# Editing a minibinder against A-type ATP synthase subunit F

A methionine, flanked by isoleucines along one face of a helix, marks the site on the target, subunit F of the A-type ATP synthase from Thermoplasma acidophilum.

Target sequence: MESCITVIGERDVVLGFRLLGIQHTIIAEGKDLLKKFLEVFQNPQCNIIIVSENVKNMMDKRTLRSVEISSKPLVVFIPLPGVREEETIEEMAKRILGIDIGNV

Starting binder, 64 residues in three helices: MSFKEKEKLIAYIVFKALENGNFEIAKEVLDSIEKFFKESELKEVKKVKKKLMAFYIAVKKLNQ

Predicted starting complex, target first:
């Protein structure tokens, strides 16, 4: 399994990542979003999957839990939780990891 | 995507991997960070990489 990212989501989401140069992108919307996501999750080419958060509401609780605890691949839902226009990397680290690197 | 948006996305991926104890994935992303940026951006990417590596090292030490 390669160190790369697969992006799955609505057109506006995916086009943003294509502008970044990410090659493994899949446009999927509505009911097709869940189908495509699960197909990739069950047979991943890349170690990271970025997927539209709309897929969360389409999964039962057990399936969502299985996705959330997965280490290979790591699944990241977007838009990022708590995205703020002015959040710094240090503030993000504090929010996610509980670490203040300003003293380290 | 702007440089700052890319920086935030990459940082988020690294920090989520670290939060989940996925040090191998976090390291792979850090080692490959330049893939997500233009050649003209690589000087600033070195600064981002150094900062994210510091968080990686700190979390790894806390979990040993």

All structures and binding outcomes here are computed predictions, not measurements. Each variant edits the best design so far and is compared with it.

## Ser32Asn/Val59Ala

Binder Ser32, in helix 2, has no steady partner, while Val59, in helix 3, rests on target Ile99. The pair is expected to help and is kept. Asn32 reaches target Leu20, and binder Ala58 meets Ile99 as position 59 withdraws. Either edit could be responsible.

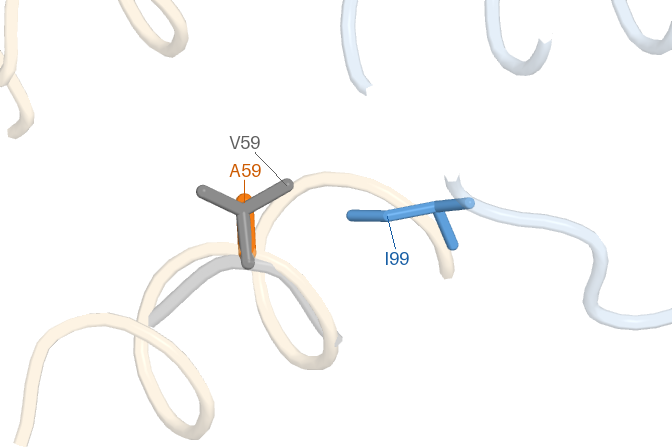
Val59Ala by target Ile99, with the old side chain gray, the new one orange and target residues blue. Only one of the repeated predictions is pictured each time, with dashes for its possible hydrogen bonds; the text goes by what most predictions agree on, which may be fewer bonds.

## Glu28Asp/Lys51Leu

Glu28, in helix 2, grazes target Gly21; Lys51, in helix 3, lies against target Ile89 and forms a salt bridge with Glu90. The variant scores about level and is set aside. In a shifted pose, Asp28 hydrogen-bonds to target Ser3, perhaps offsetting the lost bridge, while Leu51 still touches both partners.

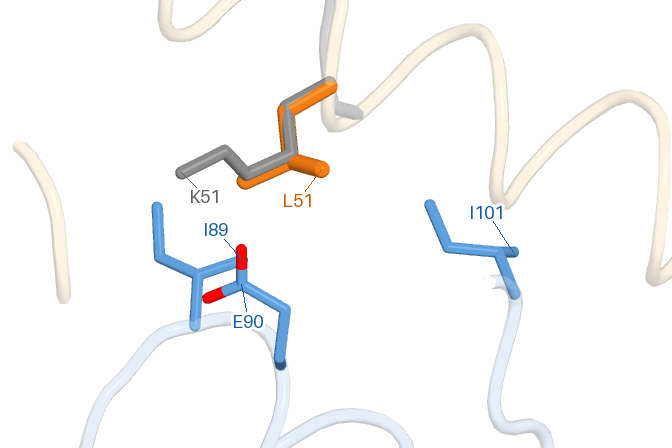
Lys51Leu beside target Ile89, Glu90 and Ile101.

## Ile10Phe/Glu28Asp/Lys35Glu

Ile10, in helix 1, contacts target Leu20, Glu28 grazes target Gly21, and Lys35 meets target Leu19. The predicted gain is large, and all three edits carry forward. Asp28 bonds to target Ser3, but Phe10 and Glu35 make little contact. The binder shifts, bringing its Met1 and Lys6 onto target Leu20, so the benefit may lie in overall seating.

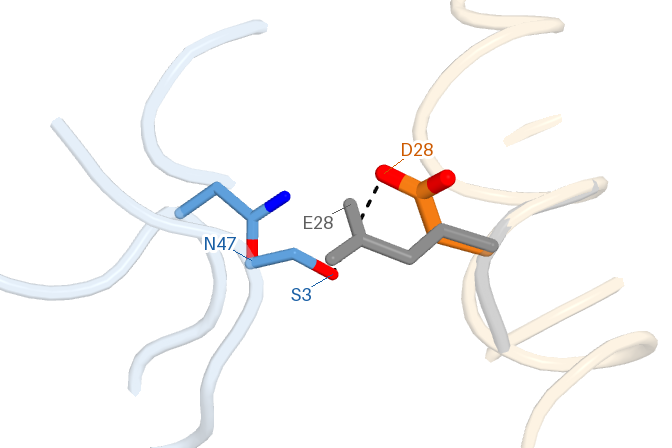
Glu28Asp with target Ser3 and Asn47.

## Leu18Trp/Ala58Tyr

Leu18, in helix 1, rests on target Leu97, and Ala58 now only skims target Ile99 and Ile101. The variant scores far below the best design so far. Both rings find contacts, but binder Phe55 loses target Ile99, suggesting that they crowd an existing fit.

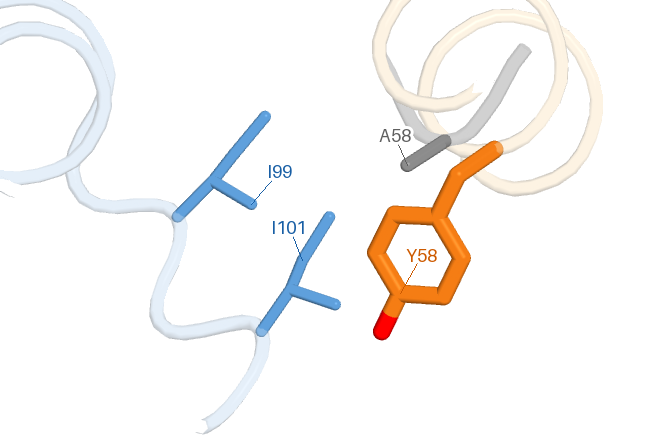
Ala58Tyr with target Ile99 and Ile101.

## Tyr12Phe/Ala58Leu

Tyr12 sits among target Val76, Leu80, Pro81, Val83, Met92 and Ile96; Ala58 skims target Ile99 and Ile101. Predicted binding hardly changes, and neither edit is kept. Phe12 retains the same neighbours, so the ring probably matters more than the hydroxyl. Leu58 packs more closely without evident benefit.

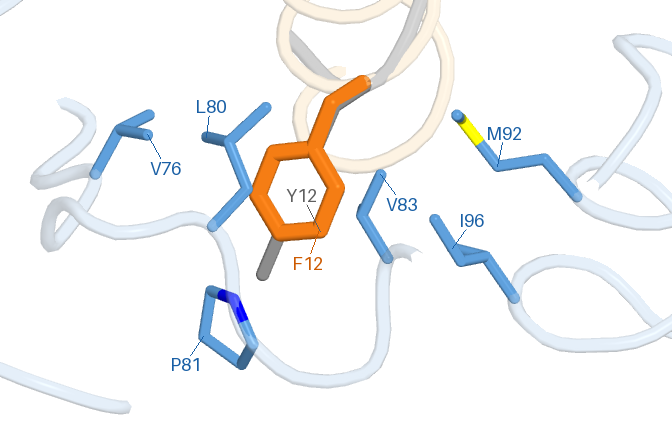
Tyr12Phe among target Val76, Leu80, Pro81, Val83, Met92 and Ile96.

## Phe36Thr/Lys51Glu

Phe36 leans on target Ile22, and Lys51 pairs with target Glu90. These edits are expected to hurt badly. Thr36 trades Ile22 for target Leu20, and Glu51 puts a negative charge beside Glu90. Repulsion likely contributes, as may the loss of the aromatic ring.

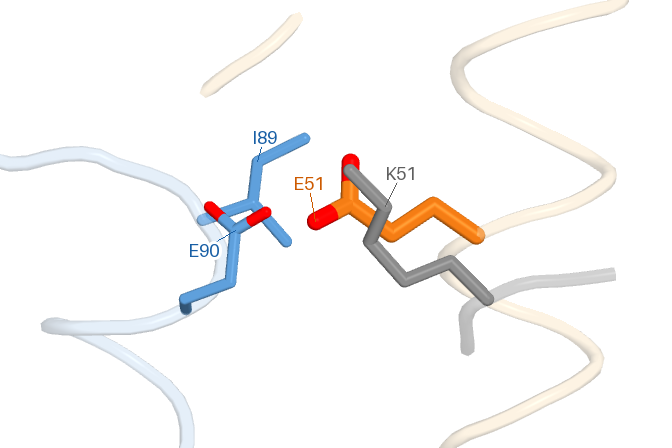
Lys51Glu with target Ile89 and Glu90.

## Ala11Trp/Val48Asn

Ala11 and Val48 both brush target Ile89, with Ala11 also near target Met92. The result is a large predicted loss. Trp11 packs against Ile89, but binder Phe55 leaves target Glu90 and Ala93. The bulky indole may displace helix 3, and polar Asn48 adds no contact.

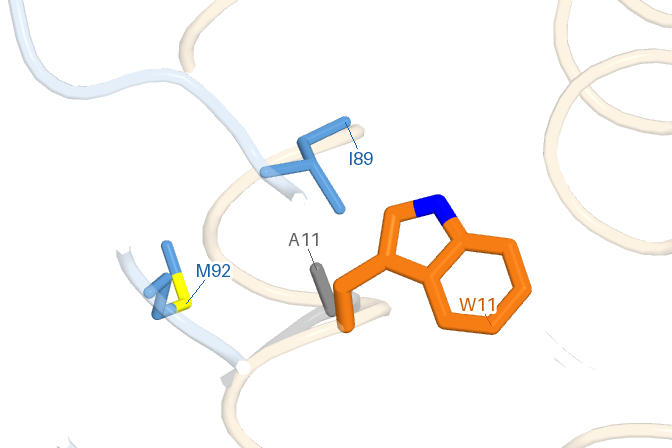
Ala11Trp with target Ile89 and Met92.

## Met1Val/Ile25His

Met1 covers target Phe17 and Leu20; Ile25, in helix 2, touches target Asn47, Ile48 and Leu74. This pair scores far lower. Val1 has no steady contact, and His25 bonds to Asn47 but loses Leu74. The new bond apparently cannot repay the lost hydrophobic packing.

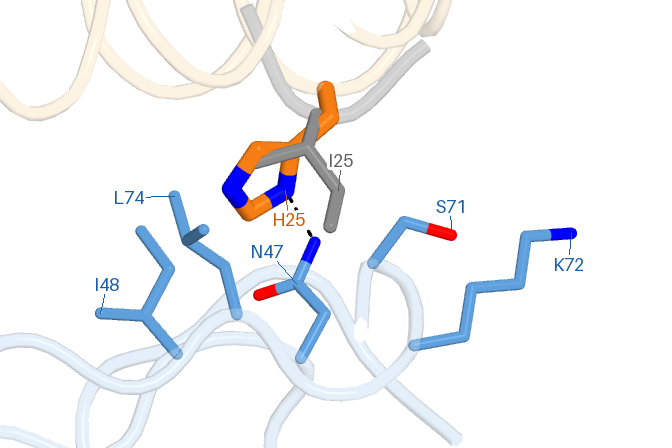
Ile25His near target Asn47, Ile48 and Leu74.

## Phe15Tyr/Ile25Tyr

Phe15 lies along target Ile89, Met92, Ala93, Ile96 and Leu97, while Ile25 meets target Asn47, Ile48 and Leu74. A large loss is predicted. Tyr15 bonds to the Ile89 backbone, and Tyr25 exchanges Leu74 for target Ser3. Burying a hydroxyl at 15 or fitting a ring at 25 could each be costly.

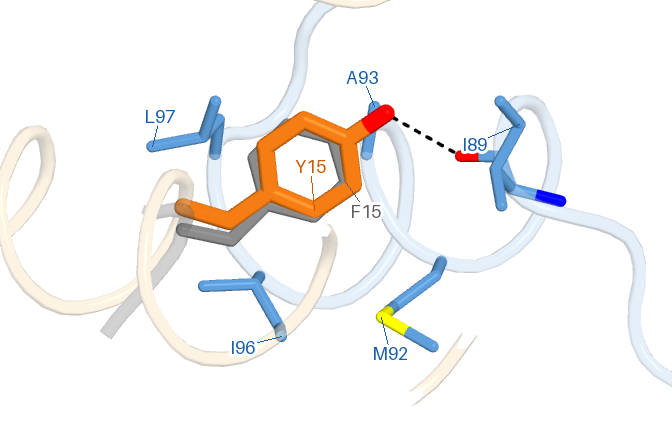
Phe15Tyr against target Ile89, Met92, Ala93, Ile96 and Leu97.

## Phe55Tyr/Ala59Val

Phe55 contacts target Glu90, Ala93, Ile99 and Ile101, and Ala59 just reaches Ile99. The variant scores about the same and is not adopted. Tyr55 loses Glu90 but holds the three hydrophobic partners, which may be enough. Val59 stays peripheral.

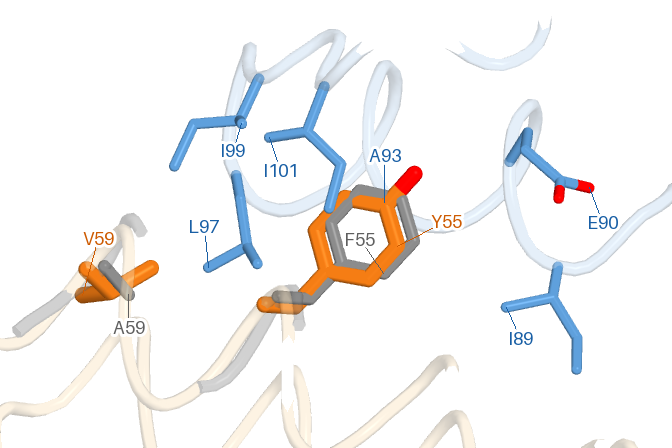
Phe55Tyr/Ala59Val near target Glu90, Ala93, Leu97, Ile99 and Ile101.

## Met1Trp/Lys8His/Ala17Tyr

Met1 covers target Phe17 and Leu20, Lys8 bonds to the backbone of target Arg84 and Glu85, and Ala17 brushes target Leu74. Together the edits are expected to hurt greatly. Trp1 leaves Leu20, His8 bonds to the target Glu87 backbone instead, and Tyr17 presses on target Ile48 and Leu74. Binder Asn20 and Asn22 lose their bonds to the target backbone, possibly pushed away by Tyr17.

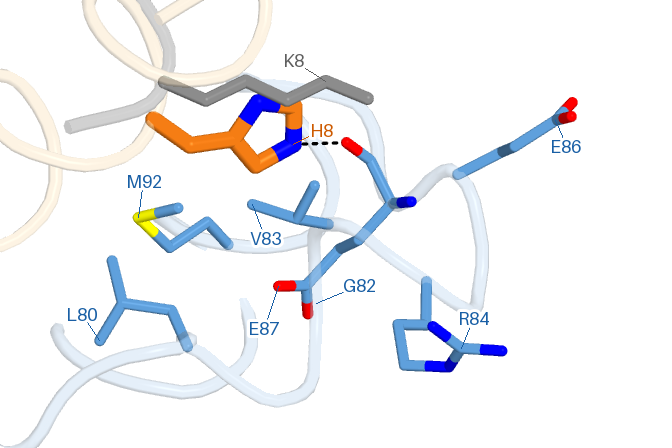
Lys8His by target Val83, Arg84, Glu87 and Met92.

## Lys51Leu/Phe55Tyr/Ala58Pro

Along helix 3, Lys51 pairs with target Glu90, Phe55 spans target Glu90, Ala93, Ile99 and Ile101, and Ala58 skims the last two. The prediction is essentially unchanged, so nothing is kept. Leu51 still contacts target Ile89 and Glu90, Tyr55 adds target Leu97, and Pro58 meets Ile99. The salt bridge seems dispensable when packing remains.

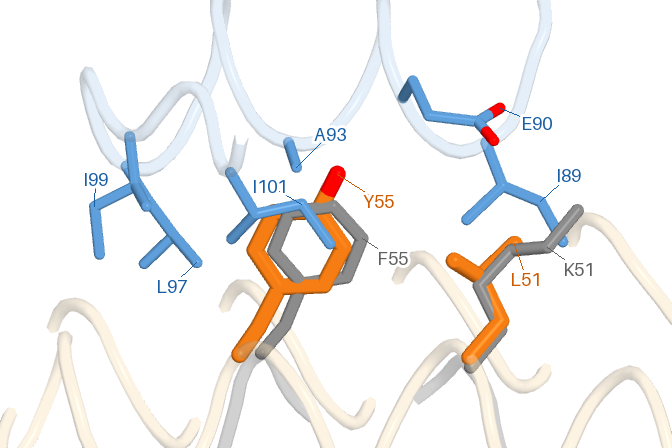
Lys51Leu/Phe55Tyr with target Ile89, Glu90, Ala93, Leu97 and Ile99.

## Ala17Gln/Ala58Leu

Ala17 lightly touches target Leu74, as Ala58 does target Ile99 and Ile101. The variant scores far below the best design so far, and its placement is too uncertain for contacts to explain why. Since Leu58 is tolerated alongside Phe12, suspicion falls on Gln17.

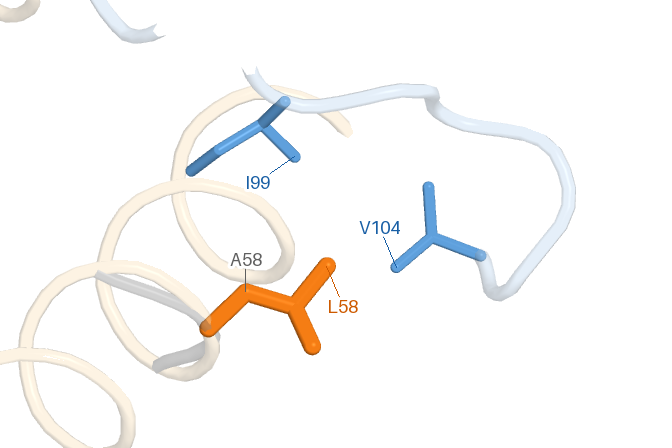
Ala58Leu near target Ile99 and Val104, with the old binder laid onto the new pose.

## Phe10Met/Val48Met/Lys51Asn

Phe10 grazes target Ile5, Val48 grazes target Ile89, and Lys51 contacts target Ile89 and Glu90. The predicted loss is large. Both methionines remain marginal, while Asn51 hydrogen-bonds to Glu90 but leaves Ile89. Losing lysine's long aliphatic stem may be part of the cost.

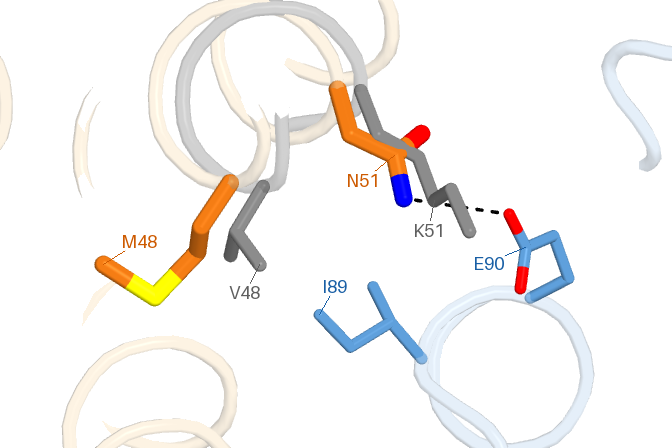
Val48Met/Lys51Asn with target Ile89 and Glu90.

## Ala17Tyr/Glu24Asp/Ala58Leu

Ala17 brushes target Leu74, Glu24 forms a salt bridge with target Lys72, and Ala58 skims target Ile99 and Ile101. This combination scores far lower. Tyr17 bonds to the target Asn47 backbone, the shorter Asp24 loses the bridge, and binder Lys8 changes backbone partners. Bulk at 17 may again unseat helix 1.

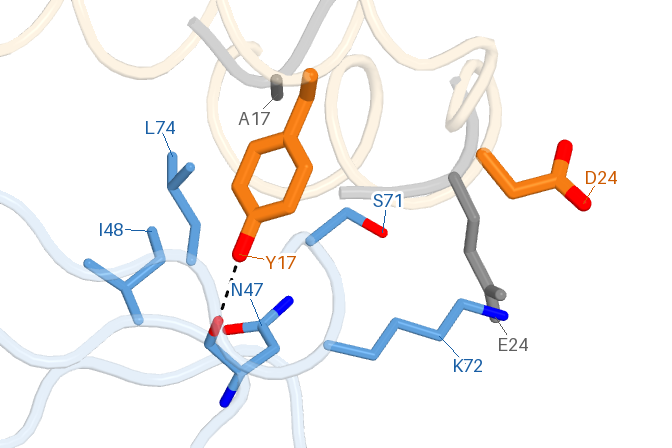
Ala17Tyr/Glu24Asp near target Asn47, Ile48, Lys72 and Leu74.

## Ile25Thr/Asp28Ser

Ile25 touches target Asn47, Ile48 and Leu74, and Asp28 bonds to target Ser3. The edits are expected to help slightly and carry forward. Thr25 bonds to Asn47 while retaining Ile48, and Ser28 preserves the Ser3 bond, although binder Glu24 loses its bridge. Small hydroxyl side chains plausibly suit this partly polar edge.

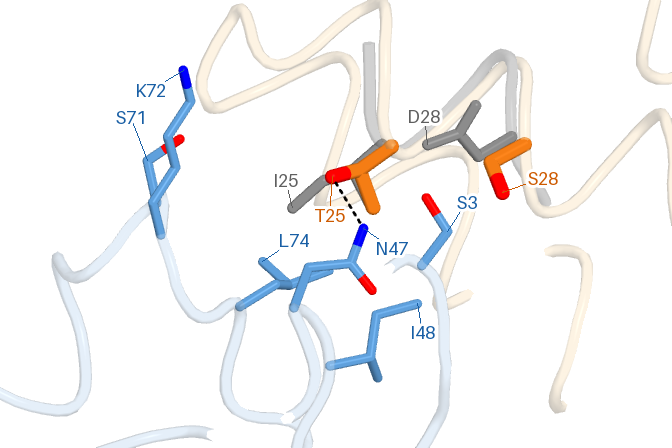
Ile25Thr/Asp28Ser with target Ser3, Asn47, Ile48 and Leu74.

## Ala11Arg/Asn22His/Phe55Trp

Ala11 brushes target Ile89 and Met92, loop residue Asn22 bonds to the target Ser71 backbone, and Phe55 covers the patch around target Ala93. A large predicted loss follows. Arg11 gains backbone bonds to target Glu87 and Thr88, His22 loses its bond, and Trp55 keeps the same partners. Binder Glu7, Lys8 and Tyr12 each shed a contact, perhaps to accommodate arginine.

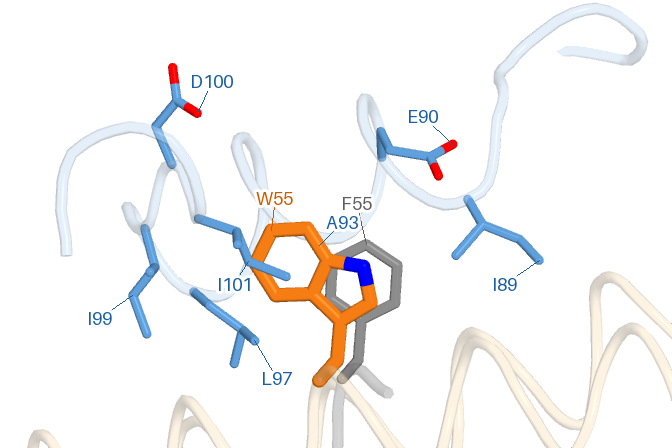
Phe55Trp among target Glu90, Ala93, Ile99 and Ile101.

## Ser28Asp/Phe55Tyr

Ser28 bonds to target Ser3, and Phe55 contacts target Glu90, Ala93, Ile99 and Ile101. The variant scores on a par with the best design so far, which stands. Asp28 keeps the bond and Tyr55 keeps the hydrophobic partners, so both seem workable alternatives.

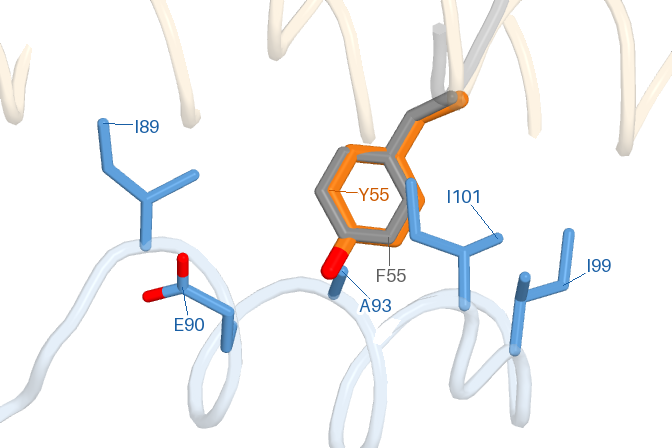
Phe55Tyr with target Glu90, Ala93, Ile99 and Ile101.

## Ala17Ile/Ala59Phe

Ala17 and Ala59 make only glancing contact with target Leu74 and Ile99, respectively. Enlarging both is expected to hurt severely. Ile17 packs against Leu74 and Phe59 against target Leu97 and Ile99, but the pose moves and binder Met1 and Lys6 leave target Leu20. The extra bulk may act as a wedge.

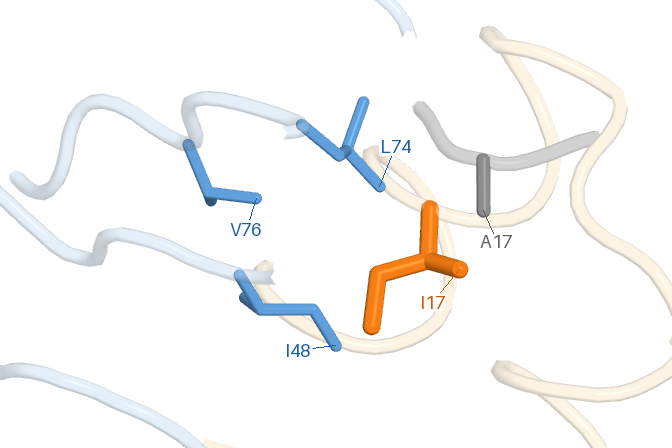
Ala17Ile with target Ile48, Leu74 and Val76.

## The resulting design

The best design overall carries Ile10Phe/Ile25Thr/Glu28Ser/Ser32Asn/Lys35Glu/Val59Ala. It scores far above the start, with a confidently predicted interface.

Final sequence: MSFKEKEKLFAYIVFKALENGNFETAKSVLDNIEEFFKESELKEVKKVKKKLMAFYIAAKKLNQ

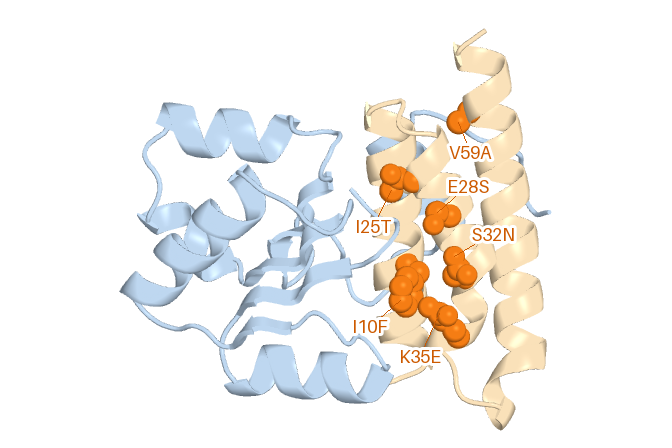
The final complex, with the target pale blue, the binder pale orange and side chains that differ from the start as orange spheres.

## What this target wants from a binder

The predictions favor aromatic rings at binder positions 12, 15 and 55, around the target helix bearing Met92. Phenylalanine and tyrosine both appear acceptable at 12 and 55, whereas only phenylalanine has support at 15. Position 51 suits lysine or leucine, either of which reaches target Ile89.

Around this core, the favored models keep binder Met1 on target Phe17 and Leu20, Phe36 on target Ile22, and Lys8, Asn20 and Asn22 bonded to target loop backbones. Compact polar residues fit the edge: threonine at 25, and serine or aspartate at 28.

The predictions argue against enlarging binder Ala11 or Ala17, placing rings at 25, adding aromatic bulk at 18, 58 or 59, and facing target Glu90 with an acid. These cautions are inferred from combined edits, but a pattern recurs: a larger side chain can gain local contacts while the interface loses others elsewhere.